User: Which surface of this bacterial C-methyltransferase domain-containing protein does the antibody Fv cover?

Target: MTPKGVTEKSRLTYEYIQYSYNFYKNARQKLRDLYSDLERKGVKRIVFYGASDLAEIAYLSLQETNLELVAVVDDEKMGKKFMRFAVAGPAILGSVAHDVILITSINSTQIILRNIAAMGISPQDVVQIG

Starting Fv: VH: EVQLVESGGDLVKPGGSLKLSCAASRFTDEYDVMSWVRQTPDKRLEWVATINHDGKFIYYPDSVKGRFTISRDNAKNTLYLQMSSLRSEDTAMYYCARLEDYYIEYWGQGTSVTVSS VL: DVVMTQTPLSLPVSLGDQASISCRSSQSLVLFNGENELHWYLQKPGQSPKVLMYKASNRASGVSDRFSGSGSGTDFTLKISRVEAEDLGVYFCSQGWSAPLTFGAGTKLELK

The predicted pose of the binder on its target:
């Protein structure tokens, strides 16, 4: 392998890491701002809808706050583990006490919003990142 | 463009039953939320029922809960409303509707239901 | 249930007039993101309703820019800059903030 080939491979790897880090930093800042707004509005208990990598970032940022995660729900991952939670089906939104539902899915947001609407849940109770 | 055509409206006596159908030109791909909305003779609109794409999530307002059942057959692109224990206040034009989030994006043509002695 | 109150119930106009229709909700319709769950429909004579505006100020596909919506919280307004014959009919506002979805009683836009 030539020195030029190794340098190009290292540069592409570095650029990917920088892109991923910037995405993470931006998501963390948006979540801090969001959680601050929710606390000011008297929110205390949150459900995550979507057991995803974005939900992991949201969980990490949540630890910096006085907000409580009370459940994680997902249409497809029921029974799987998310941090210390067993992922539940979305039907529990009718019985679990919560103040807001945070959409923590990257690819399924429209599907999730439509399911929430069909359940008759107020869109005031639903919060998106961004 | 989505077209919605309702059928099955009729004159029925109080306490009777009726099943409405709605033929969609297509259910849009995977995740359509469908509703029934009625317009009473005084022209007021009232939301009656909502069902998600696979039928797992259903909502009824208290005015019809326990008397009406929404269902769908996606293979036939058809939405249903089974009405029972009908009352004079259920007299209305019944519209099939496609809900986008929390507003009605498409309305059907309507089918007339009259509940009278 | 959220009560929606429209005024006026009847609005006689001449073609070319500006028209204004008011809708008031019994509670705020503002979401956390600042949007309002207030929507407008037009029912032309002999037809079913059609969506006109969504989330207070967004025009539905194919709706003329003569229509504009404004307001926030509990007070909302639909304006028509120049009324044309095709605009005649009954205008309904609705809220999507709380189930059940509820509608105003309608405002009939008609020729003098």
């Amino acid at each position: 392998m030539t020195p030029k080939g190794v340098t190009e491979k290292s540069r592409l790897t570095y650029e990917y890491i920088q892109y991923s880090y910037n995405f993470y930093k931006n998501a963390r800042q948006k979540l801090r701002d969001l959680y601050s707004d929710l606390e000011r509005k008297g929110v205390k208990r949150i459900v995550f809808y979507g057991a995803s990598d974005l939900a992991e970032i949201a969980y990490l940022s949540l630890q910096e706050t006085n907000l409580e995660l009370v459940a994680v729900v997902d249409d497809e991952k029921m029974g799987k583990k998310f941090m210390r939670f067993a992922v539940a089906g979305p039907a529990i939104l009718g019985s679990v006490a919560h103040d807001v539902i945070l959409i923590t899915s990257i690819n399924s947001t429209q599907i999730i919003l439509r399911n929430i609407a069909a359940m008759g849940i107020s869109p005031q109770d639903v919060v998106q990142i961004g | 463009e989505v077209q919605l055509v309702e059928s099955g409206g009729d004159l029925v006596k109080p306490g009777g039953s009726l099943k409405l159908s709605c033929a969609a030109s297509r259910f849009t791909d995977e995740y359509d939320v469908m509703s029934w909305v009625r317009q009473t003779p005084d022209k007021r609109l009232e939301w009656v029922a909502t069902i998600n794409h696979d039928g797992k999530f259903i909502y009824y307002p208290d005015s019809v809960k326990g008397r009406f059942t929404i269902s769908r057959d996606n293979a036939k692109n058809t939405l249903y409303l089974q009405m029972s224990s009908l009352r004079s206040e259920d007299t209305a034009m019944y519209y099939c509707a496609r809900l986008e989030d929390y507003y009605i994006e498409y309305w059907g043509q309507g089918t007339s239901v009259t509940v009278s002695s | 249930d959220v009560v929606m109150t429209q005024t006026p119930l009847s609005l006689p106009v001449s073609l070319g007039d500006q028209a204004s229709i008011s809708c008031r909700s019994s509670q705020s319709l503002v979401l956390f993101n600042g949007e309002n769950e207030l929507h407008w429909y037009l029912q032309k004579p002999g037809q079913s309703p059609k969506v006109l505006m969504y989330k207070a100020s967004n025009r539905a596909s194919g709706v003329s820019d003569r229509f504009s919506g404004s307001g926030s919280g509990t007070d909302f307004t639909l304006k028509i800059s120049r009324v044309e014959a095709e605009d005649l009919g009954v205008y309904f506002c609705s809220q999507g903030w709380s189930a059940p979805l509820t509608f105003g009683a309608g405002t009939k836009l008609e020729l003098k």

Expert: Mainly a helix spanning target I111 to M119 and the following stretch through Q124. The heavy chain (HC) covers the helix, and the light chain (LC) lies mostly over what follows. Antibody residues carry these chain labels, and numbering is sequential along each chain. All structures and outcomes here are computed, not measured.

User: What does LC L31F do?

Expert: LC L31, in CDR-L1, rests against target P123 and Q124. Predicted binding is greatly reduced. The mutant cannot be placed reliably, though the ring may simply be too bulky here.

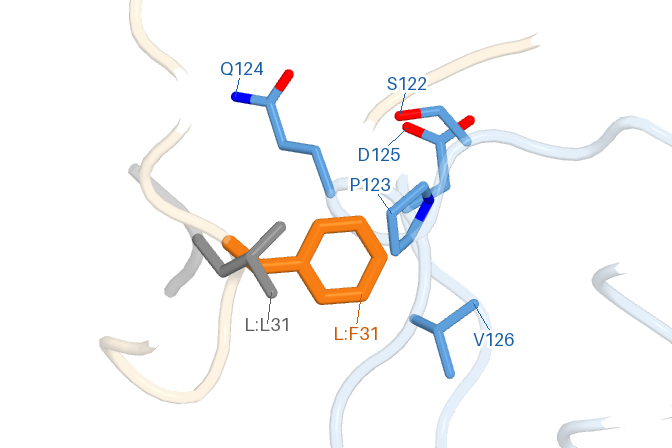
LC L31F is laid onto the starting pose near target P123 and Q124, with the old side chain gray, the new one orange and target residues blue. Each close-up shows one of several predicted models, with close polar atoms joined by dashes; the text counts only contacts that most of the models share.

User: And HC Y31D?

Expert: HC Y31, in CDR-H1, contacts target I111 and hydrogen-bonds through its backbone to target R114. The modelled interaction gets weaker. Aspartate touches both residues but lacks that bond, and LC F32 loses contact with target Q124. A negative charge may suit this spot poorly despite the nearby arginine.

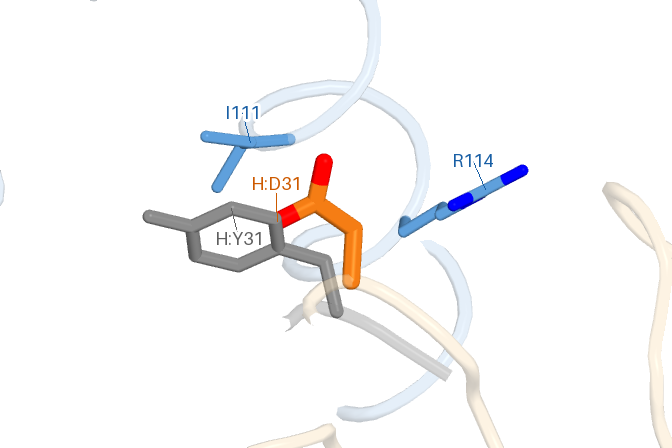
HC Y31D is shown beside target I111 and R114.

User: What about HC N52S/LC F32R?

Expert: HC N52, in CDR-H2, hydrogen-bonds to target N115. LC F32, in CDR-L1, lies against target L38, K41, V100, Q124 and V127. Predicted affinity increases, and this mutant replaces the start as the incumbent, the design that further edits build on. Serine only grazes target N115 and A118. The arginine's backbone hydrogen-bonds to target K41 and Q124, and its side chain to the Q124 backbone. These bonds may explain the gain, but this mutant alone cannot separate the edits.

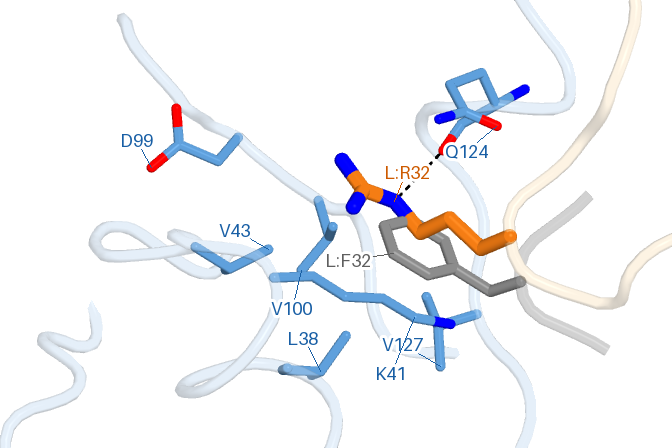
LC F32R appears with target L38, K41, V100, Q124 and V127.

User: What does LC L31F do on that background?

Expert: The leucine again starts against target P123 and Q124. The modelled interaction gets much weaker. No dependable pose emerges, suggesting that the neighbouring arginine makes no room for a ring.

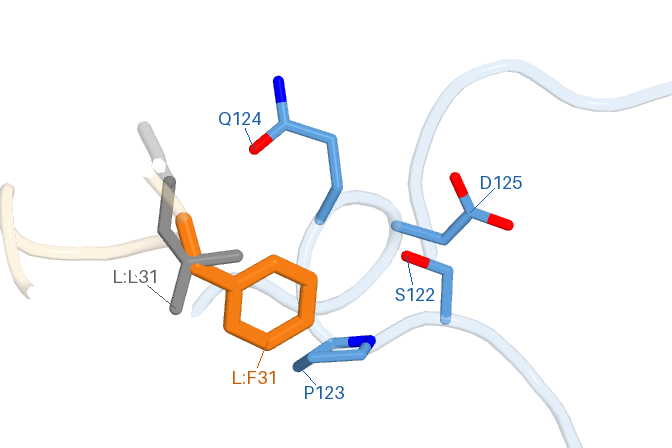
LC L31F is overlaid on the incumbent's pose beside target S122 to D125.

User: How does HC Y31G/HC D32G fare?

Expert: In CDR-H1, the tyrosine contacts target I111 and R114, while the aspartate just brushes R114. Predicted binding is essentially unchanged, so the incumbent stays. HC G31 has no consistent contact, and HC G32 still brushes target R114. Neither side chain seems essential, although the edits could offset each other.

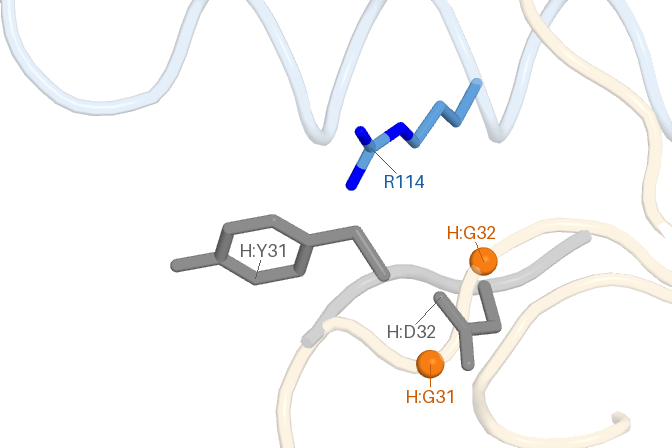
HC Y31G/HC D32G is shown near target R114, with the incumbent laid onto the mutant's pose.

User: And LC A99K?

Expert: LC A99, in CDR-L3, sits against target G120. Predicted affinity decreases sharply. Lysine keeps that contact, while HC Y59 loses its hold on target M119. A long, charged side chain probably fits badly where a methyl group sits close to the target backbone.

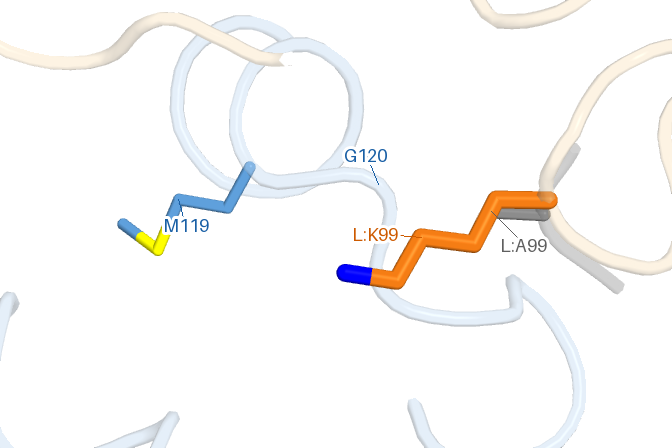
LC A99K is drawn with target M119 and G120.

User: What happens with LC L31P?

Expert: This removes the leucine lying on target P123 and Q124. Predicted binding is severely reduced. There is no trustworthy pose to inspect, but proline may both sacrifice packing and distort the loop.

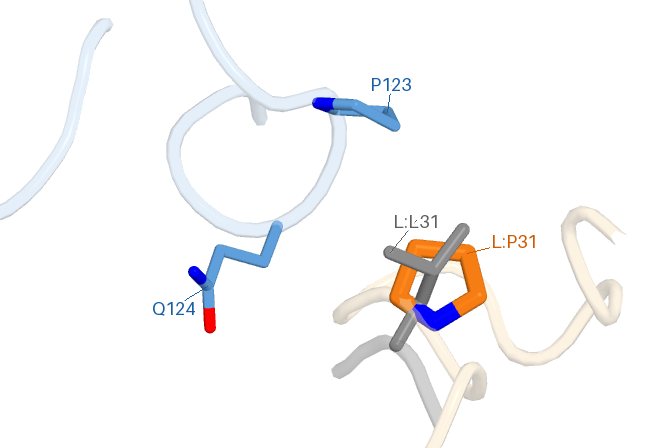
The close-up shows LC L31P with target P123 and Q124.

User: And HC F57V/LC L31H?

Expert: HC F57, in CDR-H2, covers target P90, N115, A118 and M119, while LC L31 meets target P123 and Q124. The modelled interaction gets far weaker. The mutant's placement is uncertain. Valine offers less nonpolar surface and histidine is more polar than leucine, so either edit could be responsible.

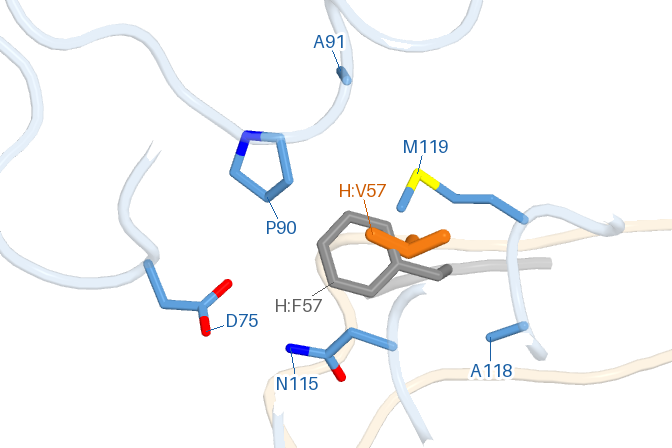
HC F57V appears with target P90, N115, A118 and M119.

User: What does HC S52N do?

Expert: The incumbent's serine makes only glancing contact with target N115 and A118. Predicted binding is improved, making this mutant the incumbent. The restored asparagine regains its hydrogen bond to target N115, probably because its amide reaches farther than serine's hydroxyl. LC F32R is carried forward.

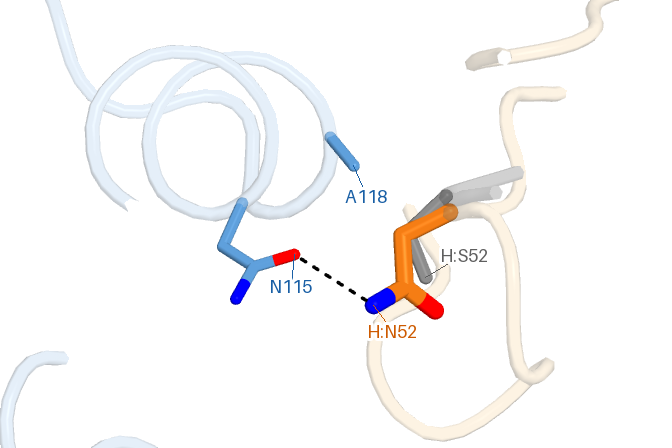
HC S52N is shown next to target N115 and A118.

User: How about LC R32S/LC A99K?

Expert: The arginine hydrogen-bonds with target Q124 and lies near the similarly charged target K41, while the alanine touches target G120. Predicted affinity decreases steeply. No reliable pose is available. The lysine is already costly alone, so the serine's share is unclear.

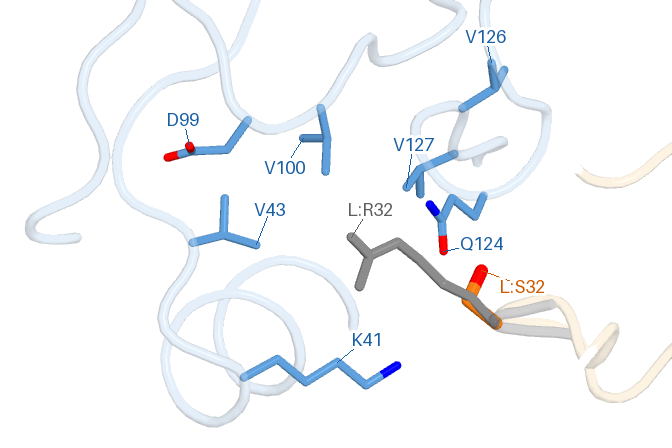
LC R32S is drawn with target K41, V100, Q124 and V127.

User: And LC A99K alone on this incumbent?

Expert: The alanine still starts against target G120. Predicted binding is again greatly reduced. Lysine touches G120, this time without HC Y59 losing target M119. The contacts therefore do not explain the penalty, and size or charge remains the likelier cause.

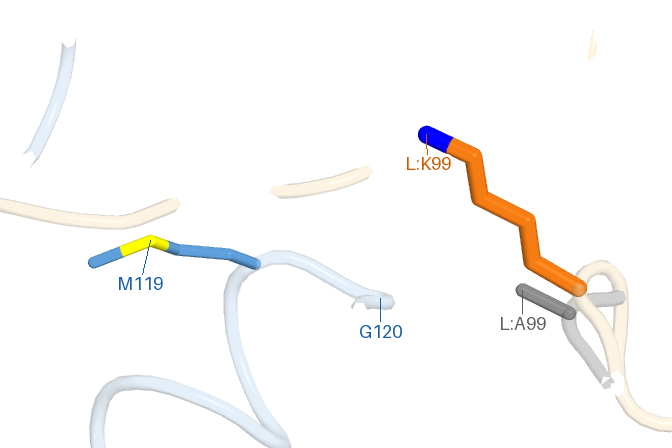
Target M119 and G120 are shown beside LC A99K.

User: What about HC Y102E?

Expert: HC Y102, in CDR-H3, lies against target A117 and P123 and hydrogen-bonds to the backbone of target I121. The modelled interaction gets much weaker. The new contacts are uncertain, but glutamate lacks both the ring and the donor hydroxyl, which plausibly matter here.

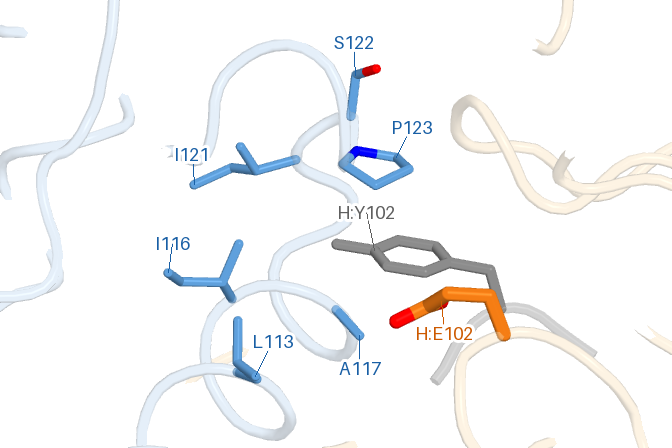
HC Y102E is laid onto the incumbent's pose near target A117, I121 and P123.

User: And LC L31F/LC R32S?

Expert: The leucine contacts target P123 and Q124, and the arginine hydrogen-bonds with Q124. There is a large decrease in predicted affinity. The mutant has no convincing pose. LC L31F could account for this alone, so the serine's effect remains unknown.

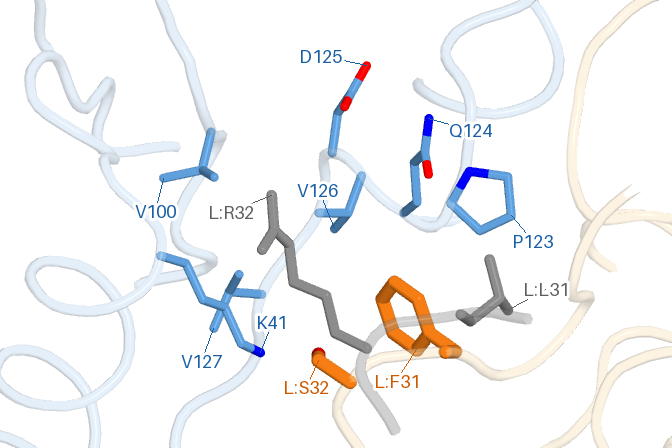
LC L31F/LC R32S appears with target K41, V100, P123 and Q124.

User: What does HC Y102D do?

Expert: It replaces the tyrosine bridging target A117, I121 and P123. Predicted binding is drastically reduced. As with glutamate, no pose can be trusted, which suggests that an acid is a poor match for this largely nonpolar patch.

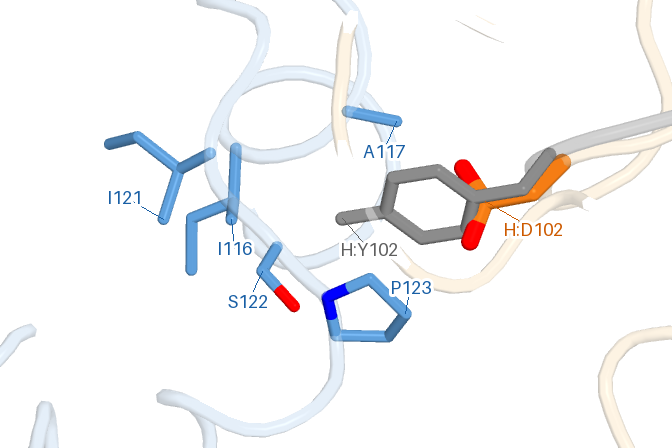
HC Y102D is overlaid on the incumbent's pose beside target A117, I121 and P123.

User: And LC L31A?

Expert: This shortens the side chain resting on target P123 and Q124. The modelled interaction gets weaker. Alanine keeps no stable target contact, and the backbone of LC R32 loses its hydrogen bond to target Q124. Leucine probably both fills this space and positions its neighbour.

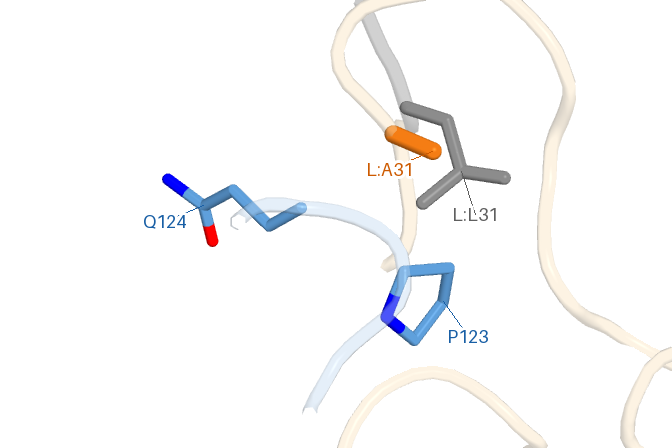
LC L31A is shown with target P123 and Q124.

User: Which design is best overall, and what does this target want?

Expert: The best is the incumbent obtained with HC S52N: VH: EVQLVESGGDLVKPGGSLKLSCAASRFTDEYDVMSWVRQTPDKRLEWVATINHDGKFIYYPDSVKGRFTISRDNAKNTLYLQMSSLRSEDTAMYYCARLEDYYIEYWGQGTSVTVSS VL: DVVMTQTPLSLPVSLGDQASISCRSSQSLVLRNGENELHWYLQKPGQSPKVLMYKASNRASGVSDRFSGSGSGTDFTLKISRVEAEDLGVYFCSQGWSAPLTFGAGTKLELK

It differs from the start only by LC F32R, so that edit accounts for its greatly improved predicted binding. Confidence in the modelled interface is moderate.

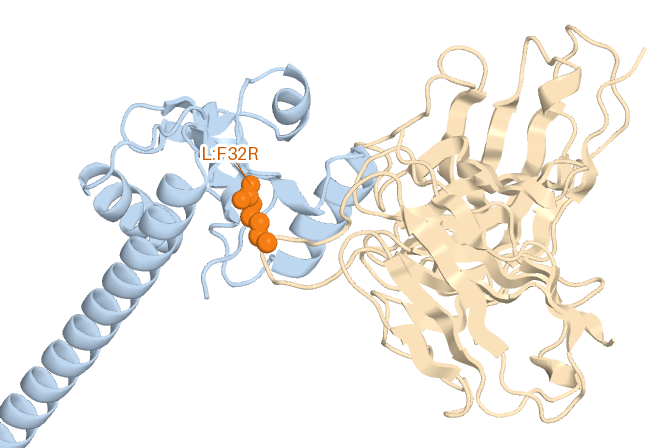
The whole final complex shows the target in pale blue, the binder in pale orange and the side chain changed by LC F32R as orange spheres.

The predictions favor leucine at LC 31 against target P123 and Q124, with arginine at LC 32 bonding to the Q124 backbone despite nearby target K41. They also favor a small alanine at LC 99 beside target G120, an asparagine amide at HC 52 reaching target N115, and tyrosine at HC 102 for packing and a bond to the target backbone. HC F57 covers a mostly nonpolar patch and HC E100 forms a salt bridge with target R114, though neither is tested alone.

The predictions disfavor phenylalanine, proline or alanine at LC 31, lysine at LC 99, acids at HC 102 and aspartate at HC 31.